# Antibody recognition of a MoaD/ThiS family protein

The target was a MoaD/ThiS family protein from a Saprospiraceae bacterium: MIIKCFGIAKDITESKDIVIKDQHPESVAELRSFLRDSYPSFNKIPEYMVAVNMEYAPDDQLISENDVIAIIPPVSGG

The starting antibody Fv, numbered sequentially along each chain, was: VH: EVQLVESGGGVVQPGRSLRLSCAASGFTFSSSDMHWVRQAPGRGLEWVAVINKDGSEIHYVDSVKGRFTISRDNSKNTLYLQMNSLRAEDTAVYFCASVVDINIDVPDYWGQGTLVTVSS VL: DIQMTQSPSSLSASVGDRVTITCRASQSLSFRVNWYQQKPGKAPNLLIFAAIALHSGVPSRFSGSGSGTEFTLTISSLQPEDFAAYYCLQDEDYPWTFGQGTRLEIK

Backbone model:
Amino acid sequence: MIIKCFGIAKDITESKDIVIKDQHPESVAELRSFLRDSYPSFNKIPEYMVAVNMEYAPDDQLISENDVIAIIPPVSGG
Amino acid sequence: EVQLVESGGGVVQPGRSLRLSCAASGFTFSSSDMHWVRQAPGRGLEWVAVINKDGSEIHYVDSVKGRFTISRDNSKNTLYLQMNSLRAEDTAVYFCASVVDINIDVPDYWGQGTLVTVSS
Amino acid sequence: DIQMTQSPSSLSASVGDRVTITCRASQSLSFRVNWYQQKPGKAPNLLIFAAIALHSGVPSRFSGSGSGTEFTLTISSLQPEDFAAYYCLQDEDYPWTFGQGTRLEIK
Repeated sequence: MIIKCFGIAKDITESKDIVIKDQHPESVAELRSFLRDSYPSFNKIPEYMVAVNMEYAPDDQLISENDVIAIIPPVSGG
Repeated sequence: EVQLVESGGGVVQPGRSLRLSCAASGFTFSSSDMHWVRQAPGRGLEWVAVINKDGSEIHYVDSVKGRFTISRDNSKNTLYLQMNSLRAEDTAVYFCASVVDINIDVPDYWGQGTLVTVSS
Repeated sequence: DIQMTQSPSSLSASVGDRVTITCRASQSLSFRVNWYQQKPGKAPNLLIFAAIALHSGVPSRFSGSGSGTEFTLTISSLQPEDFAAYYCLQDEDYPWTFGQGTRLEIK
């Protein structure tokens, strides 16, 4: 599973892409937990959005190994 | 407020050199990637070059490699483009562009541009 | 190098119309497509980043979408201030490349 990282999320993971090879998260909610466990600095940006296959995804959406996933941090302002 | 002000454009003969400057204010310049983007009269946008925040990563479009040098002076909040061996096809408005928002990876602030005309 | 081909090259439309501008990449891209607006005599202005994310202060009538090699900018109800040139930009790989532009004109 490949996860695209943007802006500050890229700084946190130190990569524009991260790869999960074994036992990937099965939902957006599990992906959020995986990210916080693997990269504790994600706790500093709790309002980032998750997109799956070019669409924003709710937490209960299921994800598969071949989905294209992006972590889109909040826009500035506000 | 964020401001980017380009200068150093003008009319020059082919084979000559120009140095463009971009004075930045209203944001933390040393934390921002900086770009040059050009637009020939009546034409579309062309990305020219990037320099990252500390100057350790630099890229160019192929048509300017070996002729143009991007650089920055973080103590003066200034971006530069040294343009050597200028050609007629380098004629364009040159925009200074900055990645200011920490959540974005592409330019979100642009200067007004400075015109470079290369003609005999 | 990744080529970005925009269509249409120009478009005439009326206030209130729904407008779609398409950008096709020479290879499959994921999320690293951005949209800019440029008014005559002005610098470009960022509308959409990461293919779908609306930049701060951009009206909600603008939206981005895409899949594989095809990416779209949609204006749901055209306003007078939206008559401008529009450019896609890929930031997947250097050199970064813009589409050739789409000029949106008043009908």

All structures and effects described here were computed, and none was measured.

## The light chain and the target's strands

The first trial put tyrosine in place of light Phe31, lysine in place of light Arg32 and glutamine in place of light Ala51, and was predicted to be deleterious. Tyr31 kept the hydrophobic contacts around target Phe6 and Met54 and added backbone hydrogen bonds. Lys32, however, lost arginine's hydrogen bonds to the backbone of target Cys5 and Lys16, which may have outweighed that gain.

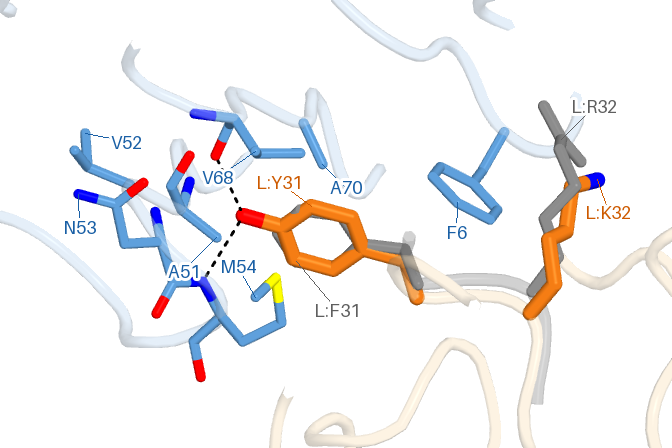
Light Tyr31 and Lys32 near target Phe6, Met54 and Val68, with old side chains gray, new ones orange and target residues blue. Here and below, any dashes link polar atoms that lie close in one sampled model; the discussion ignores those that don't recur across predictions.

Lysine in place of heavy Asp105, with tryptophan in place of light Arg32, was predicted to be severely damaging. No reliable binding mode emerged. Asp105 had formed a salt bridge with target Lys10, so charge reversal was a plausible cause, though tryptophan's bulk could also have mattered.

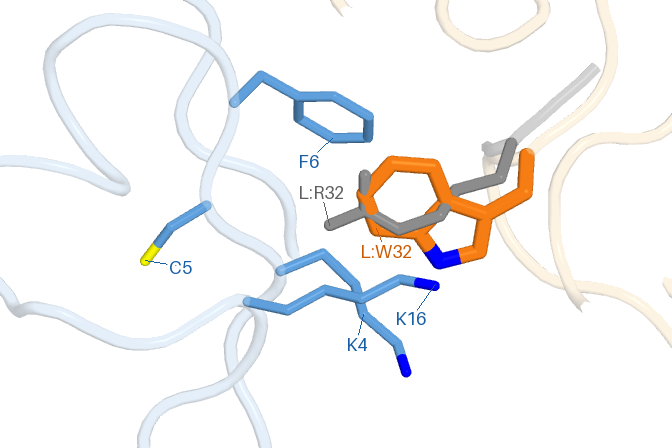
Tryptophan in place of light Arg32, with target Lys4, Cys5, Phe6 and Lys16.

With leucine in place of light Phe31 and serine in place of light Glu92, the antibody was expected to be a weaker binder. Leucine no longer reached target Ala51 or Val68, and neutral serine gave up the salt bridges to target Lys4 and Lys16.

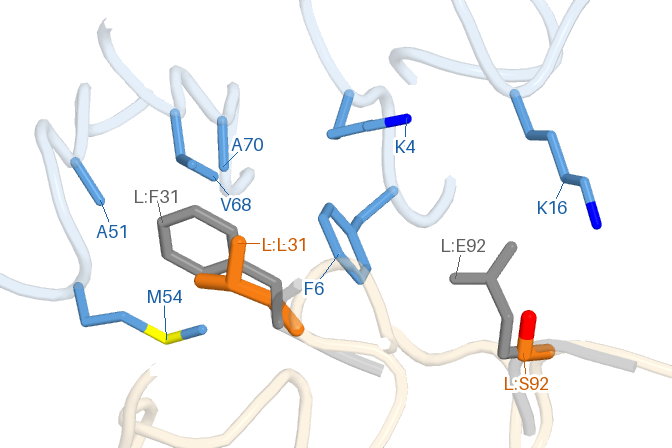
Light Leu31 and Ser92, with target Lys4, Phe6, Lys16 and Met54.

Proline in place of heavy Ile104, arginine in place of light Ile52 and threonine in place of light Ala53 were together predicted to diminish binding. Ile52 had rested against target Met54, Glu55, Tyr56 and Ile72. Arginine exchanged that packing for a hydrogen bond to the Met54 backbone, apparently a poor trade despite Thr53 reaching target Val75.

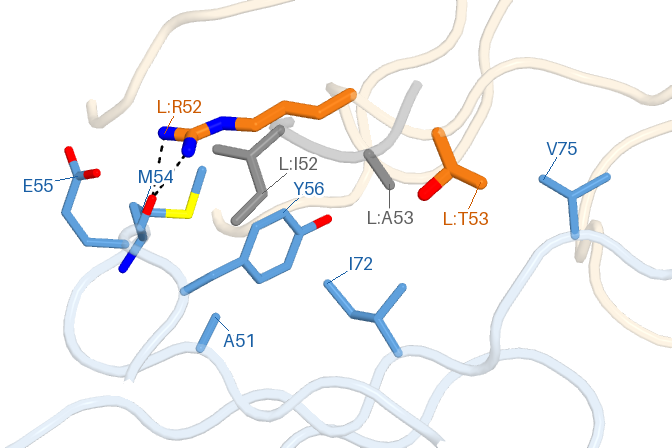
Light Arg52 and Thr53, with target Met54, Tyr56, Ile72 and Val75.

The next trial combined tyrosine in place of both light Phe31 and Arg32 with threonine in place of light Ser56, and was predicted to be neutral. Unlike lysine, Tyr32 kept a hydrogen bond to the backbone of target Lys16, while Thr56 preserved the one to target Ser76. New hydrogen bonds from Tyr31 perhaps offset the loss of light Glu92's salt bridges. The starting antibody remained the best design so far.

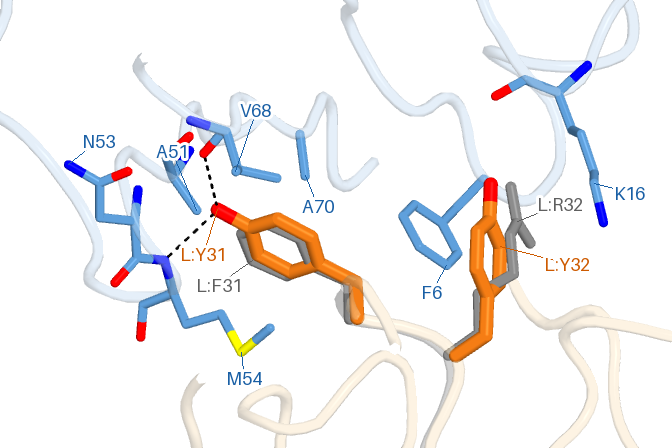
Light Tyr31 and Tyr32, with target Phe6, Lys16, Asn53 and Met54.

## Heavy CDR3 and the rim of the interface

Aspartate in place of heavy Asn103, with asparagine in place of heavy Ile104, was predicted to be advantageous, and both were kept. The local contacts did not explain it: Asp103 stayed against target Pro73 but lost the hydrogen bond to Pro74, and position 104 still only grazed target Gly7. Light Ala51 and Ala53 did settle against target Met54 and Ile72, respectively.

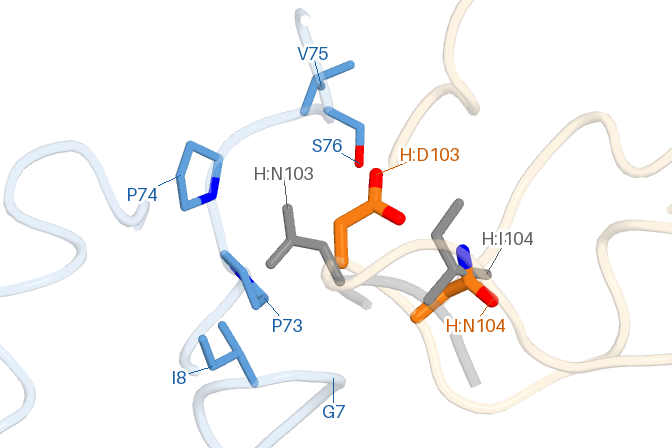
Heavy Asp103 and Asn104, with target Gly7, Pro73 and Pro74.

Tyrosine in place of light Ser30 and valine in place of light Ala51 were predicted to boost binding, and joined the best design so far. Tyr30 extended serine's contact with target Lys4 to Val68, while Val51 offered target Met54 a larger nonpolar side chain. Fuller coverage of this hydrophobic patch probably helped.

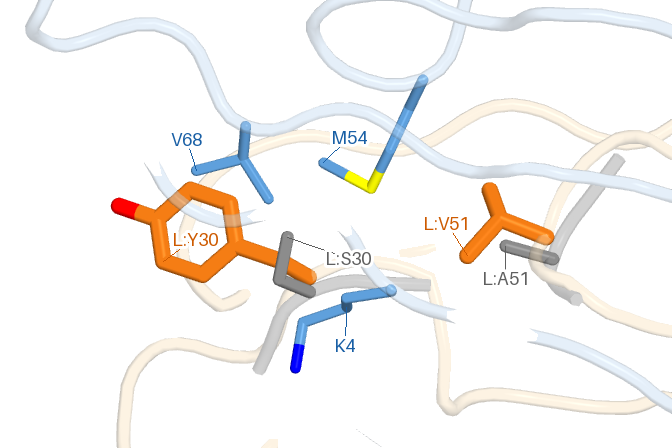
Light Tyr30 and Val51, with target Lys4, Met54 and Val68.

In the heavy chain, methionine in place of Ile102, leucine in place of Asp103 and aspartate in place of Asn104 were predicted to be tolerated, but brought no gain and were not kept. Position 102 retained its hydrogen bond to target Ile8, which joined the backbones and needed no particular side chain. Leu103 met target Pro73 and Val75, as aspartate had.

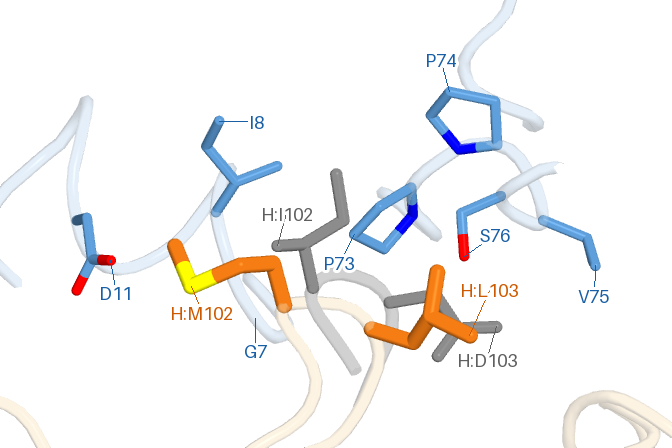
Heavy Met102 and Leu103, with target Ile8, Pro73 and Val75.

## The surface around target Phe6

A light chain with valine in place of Phe31, leucine in place of Ala50 and glutamine in place of Asp91 was predicted to bind far more weakly. The complex could not be modelled with confidence. Valine was probably too short to cover the patch beneath Phe31, and leucine may have crowded target Phe6, which Ala50 had touched.

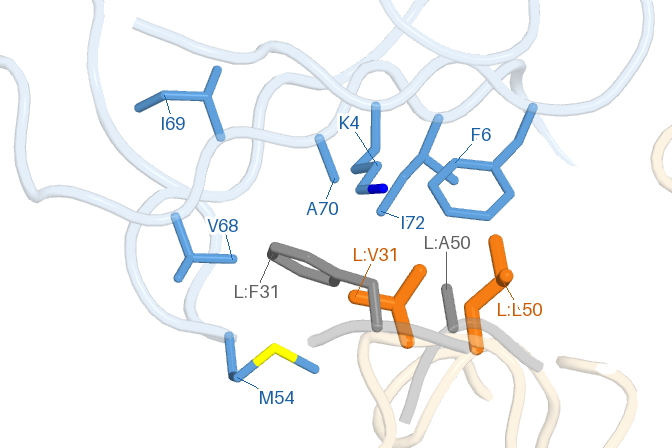
Light Val31 and Leu50, with target Phe6, Met54, Val68 and Ile72.

Glutamate in place of heavy Asp103, threonine in place of light Arg32 and valine in place of light Ile52 were predicted to be strongly deleterious. Glu103 gained hydrogen bonds to target Ser76, but Val52 lost contact with target Glu55 and Thr32 made no lasting contact. Light Glu92 also lost its salt bridge to target Lys4.

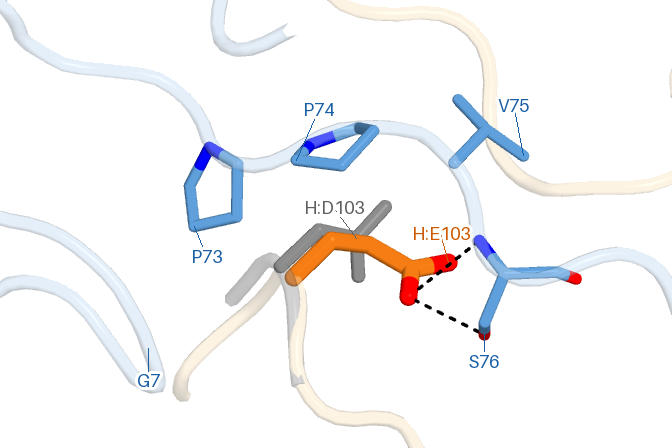
Glutamate in place of heavy Asp103, with target Pro73, Val75 and Ser76.

Threonine in place of light Arg32, this time with glutamine in place of light Phe49, was expected to give a much weaker binder. Thr32 again failed to engage, and Gln49 lost the framework's contact with target Ile72. The recurrence suggested that position 32 needed length to reach target Phe6 and the nearby backbone, although no trial changed it alone.

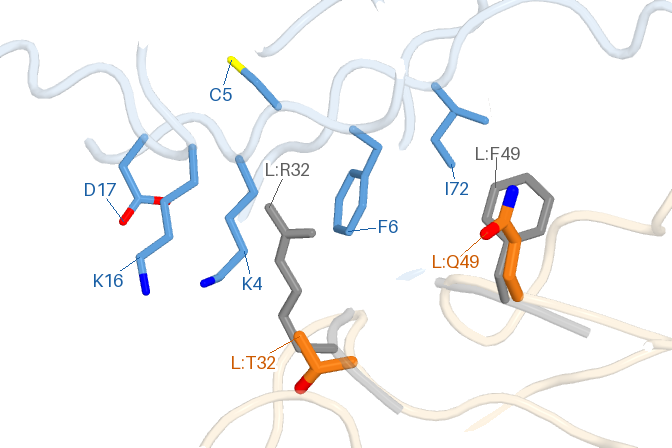
Light Thr32 and Gln49, with target Cys5, Phe6, Lys16 and Ile72.

## The target's loops and the adjoining surface

Aspartate in place of both heavy Glu57 and Ile102, with tyrosine in place of heavy Asp103, was predicted to be beneficial, and all were carried forward. Position 57 made no persistent contact before or after. Asp102 lost isoleucine's packing but kept the backbone hydrogen bond to target Ile8. Tyr103 lay against target Pro73 and Val75, and light Phe49 regained contact with Val75. Aromatic rings often pair well with proline, but the contacts did not identify the source of the gain.

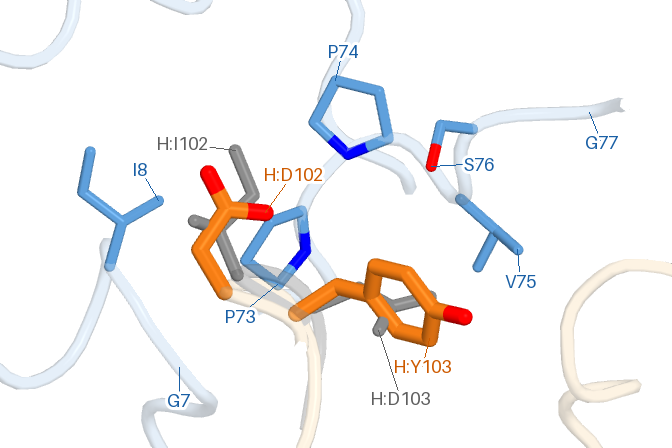
Heavy Asp102 and Tyr103, with target Ile8, Pro73 and Val75.

Glycine in place of heavy Asp105, with alanine in place of light Val51, was predicted to diminish binding sharply. Glycine lost the contact with target Phe6, the hydrogen bond to Gly7 and the salt bridge to Lys10. Heavy Asp102's backbone bond disappeared too, suggesting that Asp105 had anchored the loop. Light Ala51 only brushed target Met54.

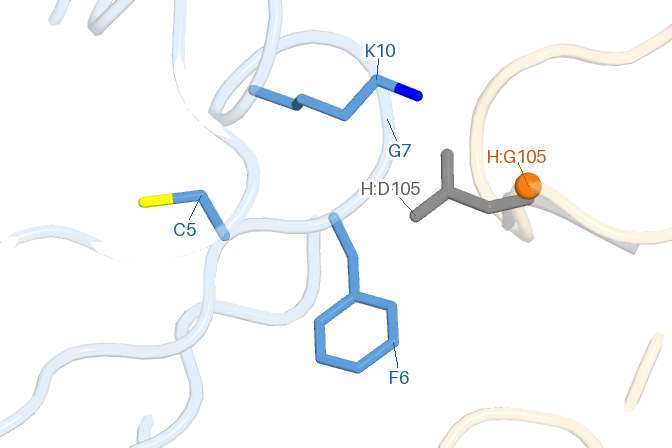
Glycine in place of heavy Asp105, with target Phe6, Gly7 and Lys10.

Phenylalanine in place of heavy Tyr103, threonine in place of light Tyr30 and aspartate in place of light Ala53 were predicted to be highly damaging. Without a dependable model, the cause stayed uncertain. Asp53 would have brought charge against hydrophobic target Ile72, and Thr30 may have fallen short of target Val68.

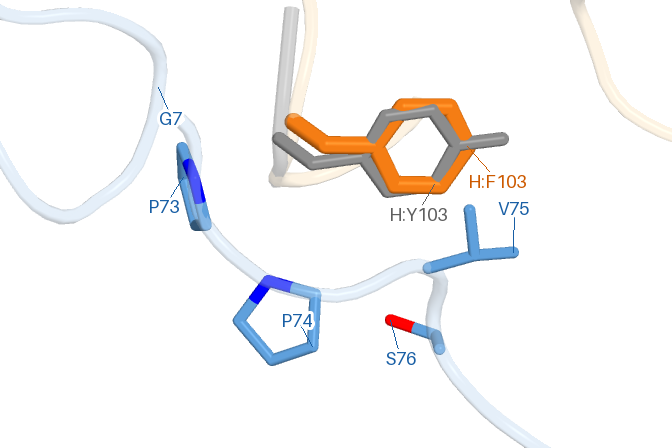
Phenylalanine in place of heavy Tyr103, with target Pro73, Pro74 and Val75.

With phenylalanine in place of both light Ile52 and Leu54, and threonine in place of light Ser56, the antibody was predicted to bind more weakly. Phe52 additionally reached target Ala51 and Ile72, while positions 54 and 56 kept their contacts. Light Ala53 and Phe71 lost theirs with target Ile72 and Met54, so the larger ring may have displaced its neighbors.

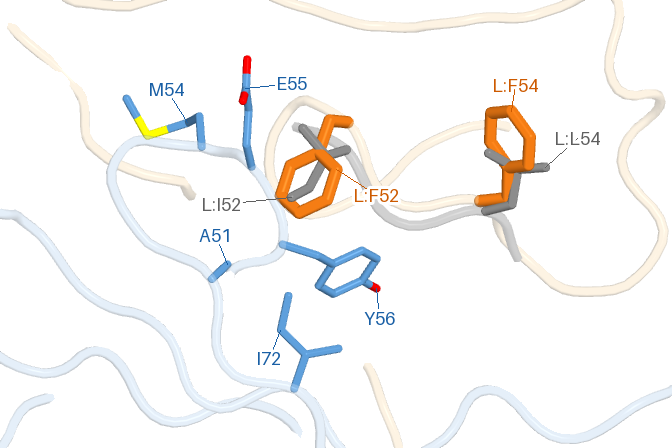
Light Phe52 and Phe54, with target Met54, Glu55, Tyr56 and Ile72.

## The assembled interface

The best design overall carried heavy Asp57, Asp102, Tyr103 and Asn104 with light Tyr30 and Val51. Its interface was modelled with confidence, and it was predicted to bind far more tightly than the starting antibody.

Its sequence was: VH: EVQLVESGGGVVQPGRSLRLSCAASGFTFSSSDMHWVRQAPGRGLEWVAVINKDGSDIHYVDSVKGRFTISRDNSKNTLYLQMNSLRAEDTAVYFCASVVDDYNDVPDYWGQGTLVTVSS VL: DIQMTQSPSSLSASVGDRVTITCRASQSLYFRVNWYQQKPGKAPNLLIFAVIALHSGVPSRFSGSGSGTEFTLTISSLQPEDFAAYYCLQDEDYPWTFGQGTRLEIK

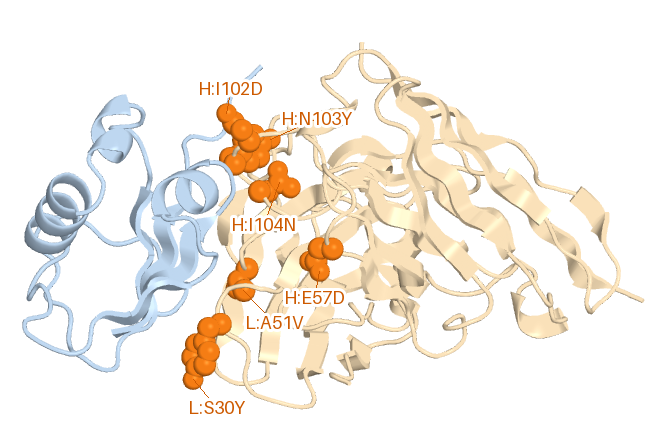
The whole final complex, with the target pale blue, the antibody pale orange and side chains that differ from the start as orange spheres.

Because mutations came in groups, individual preferences remained inferences. Over the target's hydrophobic surface around Phe6, Met54, Val68 and Ile72, the predictions favored an aromatic ring at light 31, supported by light Tyr30 and Phe49, small light Ala50 and Ala53, and branched light Val51 and Ile52. Light 32 appeared to need a side chain able to touch target Phe6 and hydrogen-bond to nearby backbone, as arginine and tyrosine did.

The predictions also favored acids facing the target's lysines: heavy Asp105 for Lys10, and light Glu92 for Lys4 and Lys16. Heavy 102 contributed through its backbone and accepted varied side chains, while the best design covered target Pro73 and Val75 with heavy Tyr103. The changes to avoid, on these predictions, were removing or reversing the charge at heavy 105, shrinking light 31 or 32, and introducing charge or excess bulk at light 50, 52 or 53.